Mutational analysis of an antibody Fv designed against a cupin type-2 domain-containing protein

The target was a cupin type-2 domain-containing protein, possibly a single domain of it, with the sequence: MSTSATISIVSPAQFDQGTAQTPGCERRAAIAPELNIASAIWGGLFEVGPGSQTGVHHHGEQETIAYVLSGICEIRWGERGETVAKARTGDFIHVPAFLLHMEINPSKQEPFRWVVVRSTATPVVINLPDDAWPTLAVRS

The starting Fv, with its heavy chain (HC) and light chain (LC) each numbered sequentially, was: VH: EVQLQQSGAEVVRSGASVKLSCTASGFSLRAFLFHWVKQRPEKGLEWIGWIYLNVVKKYVPKFQGKATMTADTSSNTAYLQLSSLTSEDTAVYYCNALQNLDPKIISYWGQGTLVTVSA VL: DIVMTQSQKFMSTSVGDRVSITCKASQNVGNSLAWYQQKPGQSPKLMIYSASKRATGVPDRFTGSGSGTDFTLTISNMQSEDLADYFCQQSGHSPYTFGAGTKLELK

Predicted complex (target, then binder):
């Protein structure tokens, strides 16, 4: 039978944590097929613990919008990670399709957390090898 | 259908150069790393390096100066150029498209190109 | 360079057997170990990655195990189409390196 349209409200206790994660990083799905919510877009929460970072990656055709809930994130991109910006509470971030980037938490004491919305239903994370970019110094 | 089609066998003179191609069908070059691998019966499989588009390239040190990897998104094709050929370069060369799509790895291989270096 | 040692170059087997192929790394490579199958005249095919994860389309009779330096590929209920060369490859340290291979043959 056909499905009926409804509004889904997902409490933090219901978030899914079924994605692979870099040590010190956590992605939790809130609006996703794993929670039996049919949607063309994905929504969730991303957290990077103190002193942690992601690898160099891109999201294929998937675009990403994020909103910073707390903390500071250093974002790097460019062919060698040479372009640097910081995002902090209240900032919106747009990551285009196929753009190589890395997220770094410069704090040794506080996590950074942001809401992440992705343009397709299932997250796409395509990692490059650990030596893709030169070793980069983390700055506070 | 997913396919990596490599260029045909080459017979080339010592000291010359050759450029091998690897064309993807059914997926975009932009979503994959391209590894190049050399195979000789007596030496087994040797990793040459990998390329992501023309943005990031990594070579095994012994192949620096010997091998040059490039990519062309408009033709969905990766290239391997071998220079200053010697008999040691006679081998089958494979391209391997690899995607580390967390949490799984996707891997496609071309059929290989035989390069024979003559005196 | 990390040397990958497959101590047996040839293994004789029969259809239905359980076959175990070993691979030893000269240094710890964690779980960064893959197994490839290669049949005559064909390109390598990825069978196992991350030491124990089966690649898409690989039958469940193929099982990878081990970590660090000692790794094993096990084929339960061996089939005639499984006769091939099998290579281990580490990707824990650059440059990536391959074992010399183990060829499965019929008794």
């Amino acid at each position: 039978m056909s499905t009926s349209a409804t509004i889904s409200i997902v409490s933090p206790a219901q978030f899914d944590q079924g994605t692979a994660q870099t040590p010190g990083c956590e992605r939790r799905a809130a609006i996703a097929p794993e929670l039996n919510i049919a949607s063309a877009i994905w929504g969730g929460l991303f957290e990077v613990g103190p002193g942690s970072q992601t690898g160099v990656h891109h999201h294929g055709e998937q675009e990403t919008i994020a909103y910073v809930l707390s903390g500071i994130c250093e974002i790097r991109w460019g062919e060698r990670g040479e372009t640097v910006a910081k995002a902090r509470t209240g900032d919106f971030i747009h990551v285009p399709a196929f753009l190589l980037h890395m997220e770094i938490n410069p704090s040794k004491q506080e996590p950074f957390r942001w809401v992440v919305v992705r343009s397709t239903a299932t997250p796409v994370v395509i990692n490059l090898p650990d030596d893709a970019w030169p070793t980069l110094a983390v700055r506070s | 259908e997913v396919q990596l089609q490599q260029s045909g066998a080459e017979v080339v003179r010592s000291g010359a150069s050759v450029k091998l191609s690897c064309t993807a069908s059914g997926f975009s070059l932009r979503a994959f790393l391209f590894h190049w691998v050399k195979q000789r019966p007596e030496k087994g499989l040797e990793w040459i390096g990998w390329i992501y588009l023309n943005v990031v390239k990594k070579y095994v040190p012994k192949f620096q100066g010997k091998a040059t990897m490039t990519a062309d998104t408009s033709s969905n094709t990766a290239y391997l150029q071998l220079s200053s050929l010697t008999s040691e370069d006679t081998a089958v060369y494979y391209c391997n498209a690899l995607q580390n799509l967390d949490p799984k790895i996707i891997s496609y291989w071309g059929q290989g190109t035989l390069v024979t270096v003559s005196a | 360079d990390i040397v990958m040692t497959q101590s047996q170059k040839f293994m004789s087997t029969s259809v239905g057997d359980r076959v175990s192929i070993t691979c030893k790394a000269s240094q710890n490579v964690g779980n960064s170990l893959a197994w490839y199958q290669q049949k005559p005249g064909q390109s390598p095919k990825l069978m196992i990655y991350s030491a124990s994860k089966r690649a898409t389309g690989v039958p469940d009779r193929f099982t990878g195990s081990g970590s660090g330096t000692d790794f094993t590929l096990t084929i339960s209920n061996m089939q005639s189409e499984d006769l091939a060369d099998y290579f281990c490859q580490q990707s824990g340290h650059s440059p990536y390196t391959f074992g010399a291979g183990t060829k499965l043959e019929l008794k």

All structures and binding outcomes below were predicted by computation, and none was measured.

The first variant carried HC R30->K in CDR-H1, where the arginine lay against target F98. Predicted engagement of the target was essentially unchanged, and the starting sequence remained the working design. Lysine made the same contact, suggesting that either long, positively charged side chain could cover this aromatic ring.

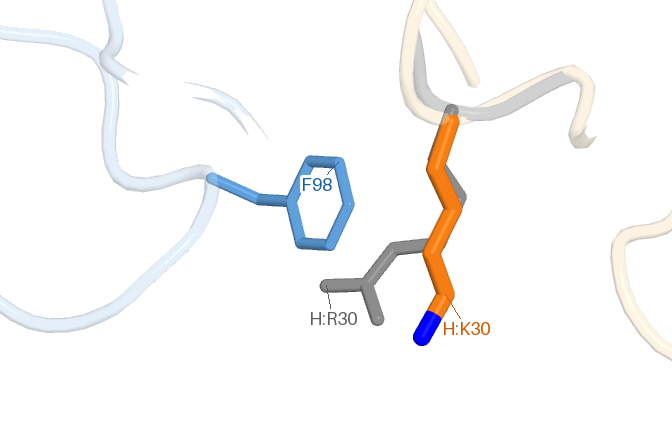
HC R30->K beside target F98, with the old side chain in gray, the new one in orange and the target in blue. These views use one predicted model apiece and draw its polar contacts as dashes; the text counts only contacts that most of the models share.

The next variant combined HC L33->V + L101->R + D102->E. In CDR-H1, L33 had contacted target L128 and P129. In CDR-H3, L101 had contacted target V124, and D102 had rested on target V125 with a hydrogen bond between their backbones. Together the mutations tightened predicted binding, and this variant became the working design. V33 touched only target L128, while R101 spanned target V124 and I126. E102 kept the V125 interactions, reached target Q21 and hydrogen-bonded to target N127. HC Y52 also gained contact with target L128. The longer CDR-H3 side chains may have covered more of the target, although no mutation could be credited individually.

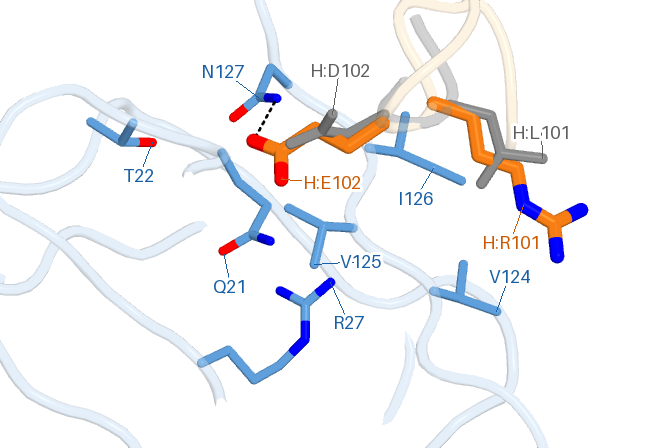
HC D102->E and L101->R with target Q21, T22, R27 and V124 through N127.

HC P103->G replaced a CDR-H3 proline that had no consistent contact with the target. The result was a gain in predicted affinity, and the mutation was carried forward. Glycine only grazed target N127. HC Y52 gained contact with target H58, whereas HC R101 lost target I126 and HC E102 lost its hydrogen bond to target N127. Since proline restricts the backbone and glycine frees it, the benefit probably came from letting the loop settle differently.

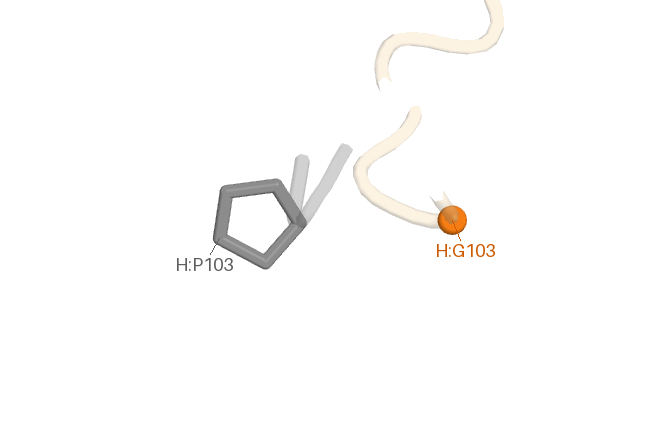
HC P103->G, with the previous binder superimposed on the new pose and no target residue close enough to be drawn.

HC V33->A + Y52->R + V56->S altered CDR-H1 and CDR-H2 together. V33 had touched target L128, and V56 had touched target A132. Y52 had hydrogen-bonded to target H58 and nestled against H58, L100 and L128. The combination severely impaired predicted binding and was discarded. The variant could not be placed reliably on the target, so its contacts were unknown. Shrinking both valines and exchanging an aromatic ring for a charged group plausibly removed too much nonpolar surface from a largely hydrophobic patch.

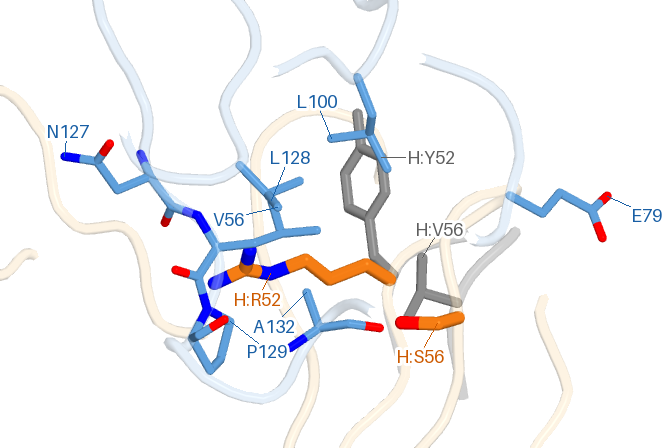
HC Y52->R and V56->S, superimposed on the earlier design's pose, with target residues including E79, L100, L128, P129 and A132.

In CDR-H3, HC Q99->N + R101->Y + E102->W replaced the residues contacting target I126, V124 and V125, respectively. In the working design, E102 also touched target Q21, formed a salt bridge with target R27 and paired its backbone with that of V125. This variant was predicted to be a major setback and was not retained. The shorter N99 scarcely reached I126, while Y101 kept V124 and hydrogen-bonded to the backbone of target P123. W102 lay against P123 and V125 without the salt bridge, the backbone pairing or the Q21 contact. These losses probably outweighed the added aromatic surface.

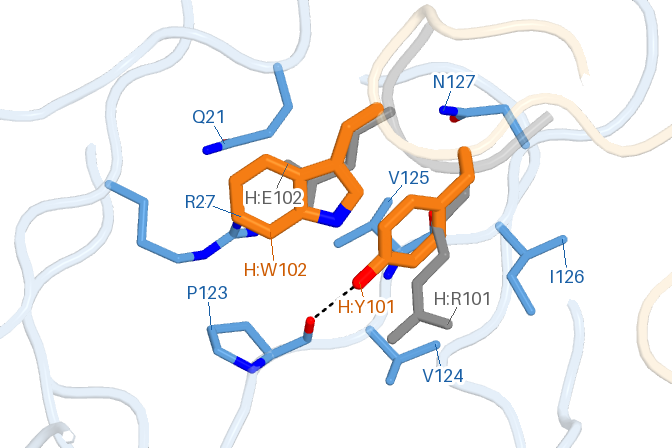
HC E102->W and R101->Y with target Q21, R27 and P123 through N127.

HC Y52->E changed only the tyrosine that bridged target H58, L100 and L128. Its predicted effect, judged against the working design, was a reduction in binding, and the tyrosine was kept. Glutamate retained only L128 and made no hydrogen bond to H58. A carboxylate was probably a poor replacement for a broad ring beside the target's leucines.

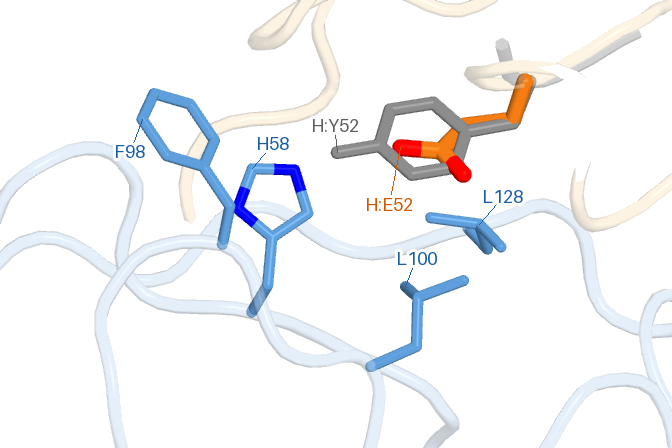
HC Y52->E with target H58, F98, L100 and L128.

HC V55->L + Q99->W + LC Y96->S involved both chains. HC V55 had touched target E79, HC Q99 had touched target I126, and LC Y96 in CDR-L3 had brushed target P129 and D131. Predicted engagement waned, and the working design stood. L55 and W99 kept their predecessors' partners, while S96 made no lasting contact. HC R101 gained contact with target I126 and a hydrogen bond to the backbone of target P123. The contacts offered no clear explanation, although crowding by the larger HC residues or a gap left by the LC tyrosine could have contributed.

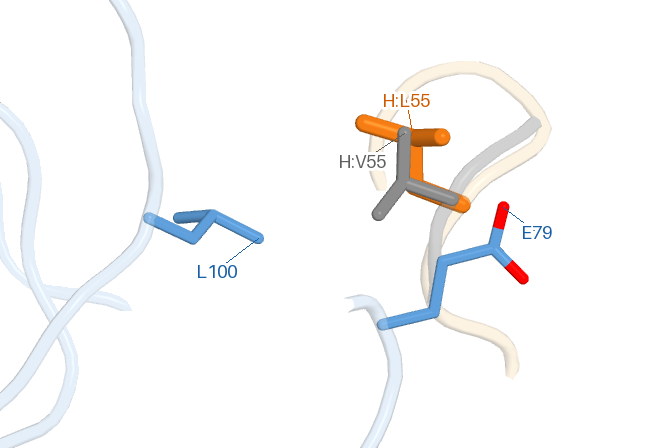
HC V55->L with target E79 and L100.

HC Y52->L placed an aliphatic residue where the tyrosine met target H58, L100 and L128. Introduced into the working design, it loosened predicted binding and was dropped. Leucine kept both target leucines but lost H58 entirely, and HC V33 and W50 lost contact with target L128. Hydrophobicity alone therefore appeared insufficient. The tyrosine's reach and hydroxyl group probably mattered too, and its ring may have helped position its neighbours.

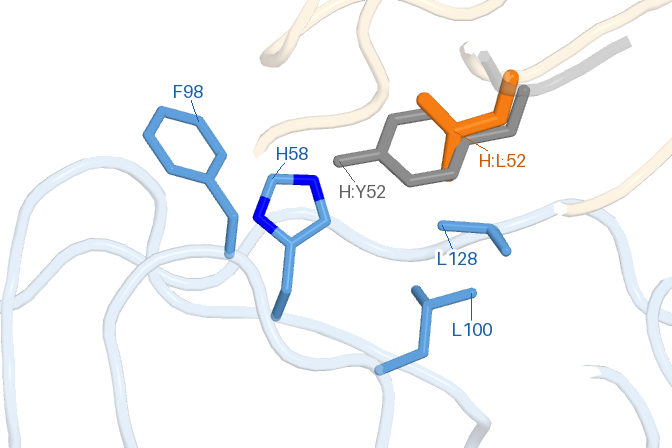
HC Y52->L with target H58, F98, L100 and L128.

HC E102->W was then examined alone, replacing the glutamate that contacted target Q21, R27 and V125. It produced a large loss of predicted affinity and was rejected. Tryptophan preserved the Q21 and V125 contacts and the backbone hydrogen bond, but could not form the salt bridge with R27. This pointed to the negative charge as important, although the bulk of the indole may also have been costly. The mutation could by itself have accounted for much of the loss in the earlier variant that contained it.

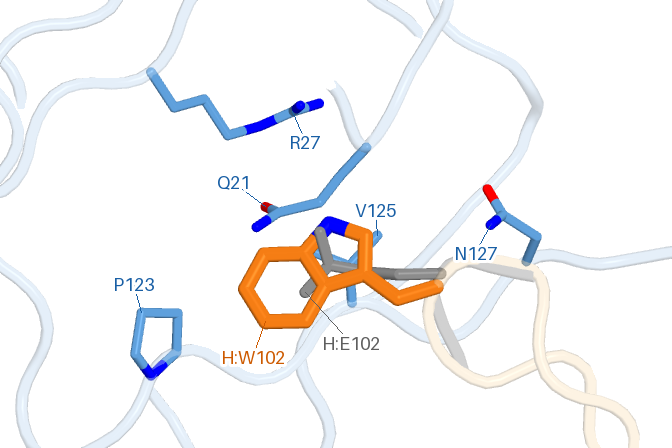
HC E102->W with target Q21, R27, P123, V125 and N127.

HC N100->D concerned the CDR-H3 residue that lay against target N127 and shared a backbone hydrogen bond with it. It made little difference to predicted binding, and asparagine was kept. Aspartate reproduced both interactions. The two side chains are nearly identical in shape, and a bond between backbones would be expected to tolerate the added charge.

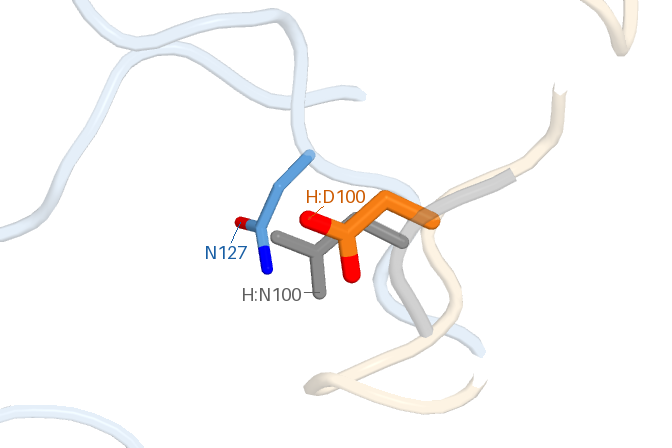
HC N100->D beside target N127.

HC Y52->H + N100->A + R101->T changed the tyrosine at target H58, L100 and L128, the asparagine at target N127 and the arginine at target V124. The combination was likely a setback for predicted binding and was set aside. H52 kept the hydrogen bond to H58 and the L128 contact, but no longer pressed against H58 or L100. A100 still hydrogen-bonded to N127 through its backbone, and T101 exchanged V124 for a hydrogen bond to the backbone of target V125. HC E102 lost its own backbone bond to V125, and HC V56 touched L128 in place of HC V33. The smaller side chains seemingly preserved polar interactions at the expense of close packing, but their separate effects were unresolved.

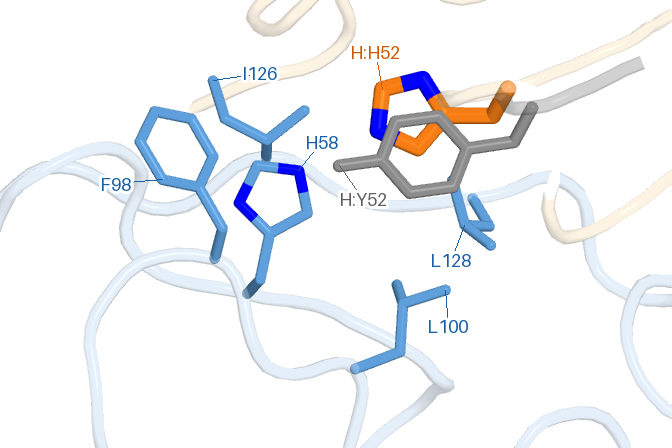
HC Y52->H with target H58, F98, L100, I126 and L128.

HC A31->M lengthened a CDR-H1 residue that had only marginal contact with target H58, F98 and I126. Its predicted effect on binding was an improvement, and the variant became the working design. Methionine settled against target G60, F98 and I126. HC R101 also regained target I126 and hydrogen-bonded to the backbone of target P123. The flexible, nonpolar side chain probably filled a hydrophobic space that alanine was too short to occupy.

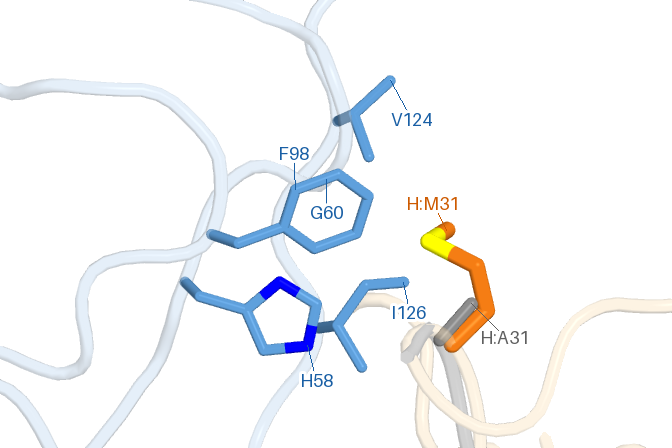
HC A31->M with target H58, G60, F98, V124 and I126.

HC V33->L restored the starting residue where valine touched target L128. Predicted engagement persisted at about the same level, so valine stayed. Leucine reached target P129 as well, but HC W50 lost its contact and hydrogen bond with target D131, and HC Y52 lost L128. These changes may have offset one another. The result also hinted that the earlier gain accompanying L33->V owed more to the CDR-H3 mutations, although the background had since changed.

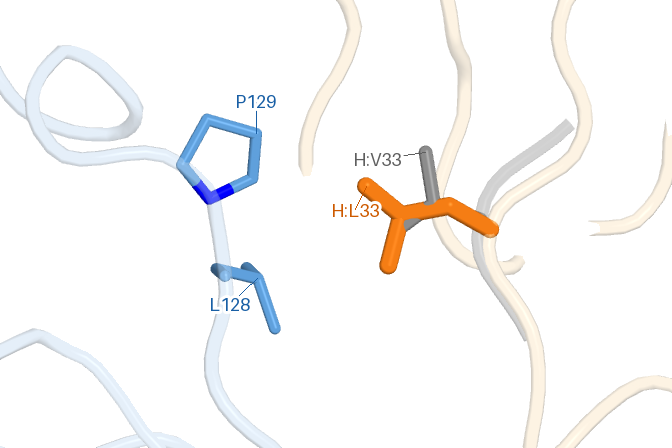
HC V33->L with target L128 and P129.

HC V56->I slightly enlarged the CDR-H2 residue next to target A132. The mutation preserved predicted binding without improving it and was not adopted. Isoleucine added contact with target L100, while HC V33 and W50 lost target L128 and HC Y52 no longer rested against target H58. The extra carbon appeared to redistribute packing with no net benefit.

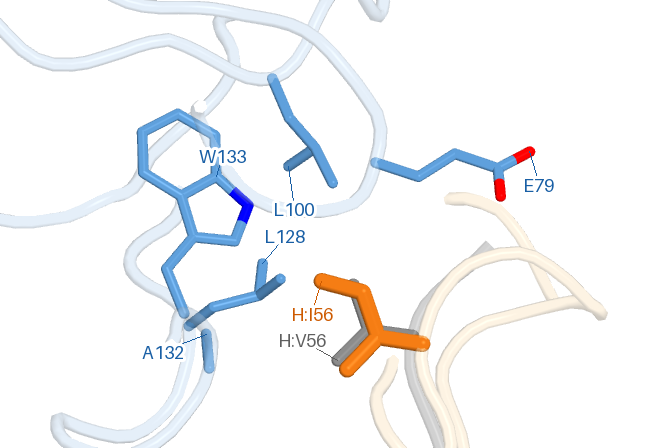
HC V56->I with target E79, L100, L128, A132 and W133.

HC R30->W placed an aromatic residue where the arginine lay against target F98. The outcome was a loss of predicted affinity, and arginine was kept. Tryptophan still contacted F98, and its backbone hydrogen-bonded to target H58, so the contacts did not explain the decline. Since lysine had been tolerated, the position may favor a flexible, positively charged side chain over a rigid ring.

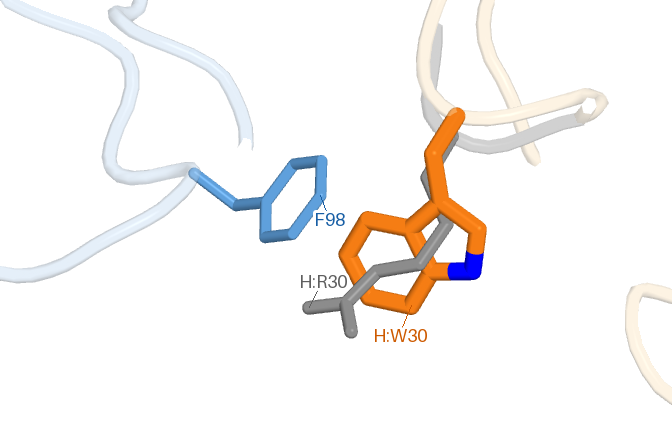
HC R30->W beside target F98.

The best design overall carried HC A31->M + L33->V + L101->R + D102->E + P103->G, with the LC unchanged. Its interface was modelled with confidence, and it was predicted to bind far better than the starting Fv. Its sequence was: VH: EVQLQQSGAEVVRSGASVKLSCTASGFSLRMFVFHWVKQRPEKGLEWIGWIYLNVVKKYVPKFQGKATMTADTSSNTAYLQLSSLTSEDTAVYYCNALQNREGKIISYWGQGTLVTVSA VL: DIVMTQSQKFMSTSVGDRVSITCKASQNVGNSLAWYQQKPGQSPKLMIYSASKRATGVPDRFTGSGSGTDFTLTISNMQSEDLADYFCQQSGHSPYTFGAGTKLELK

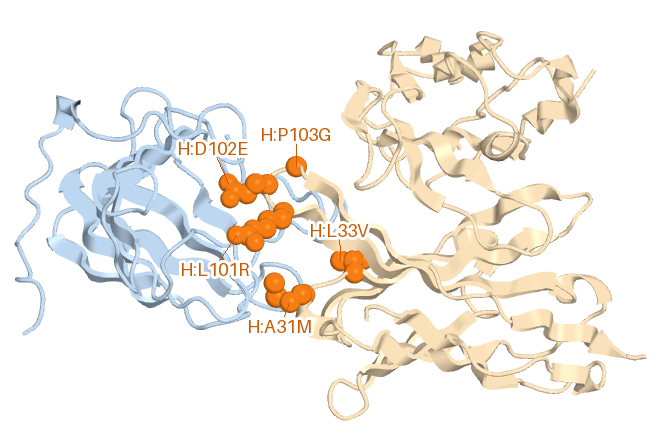
The final complex, with the target in pale blue, the binder in pale orange and the side chains that differ from the start as orange spheres.

Taken together, the predictions favored an HC-dominated interface along target P123 through A132. In CDR-H3, HC 100 and 102 paired with the backbone of target N127 and V125, while Q99 and R101 covered target I126 and V124. The preferred residues were glutamate at HC 102, opposite target R27, and glycine rather than proline at HC 103. Asparagine and aspartate served equally at HC 100.

Around target H58, F98, L100, I126 and L128, the predictions favored methionine at HC 31 for nonpolar reach and tyrosine at HC 52 for both ring packing and hydrogen bonding. Arginine or lysine suited HC 30, valine or leucine HC 33, and valine or isoleucine HC 56. HC W50, HC K58 and LC S94 hydrogen-bonded to target D131 but were never varied. The changes to avoid, by these predictions, were tryptophan at HC 30 or 102 and replacement of HC Y52, since every variant lacking that tyrosine fared worse.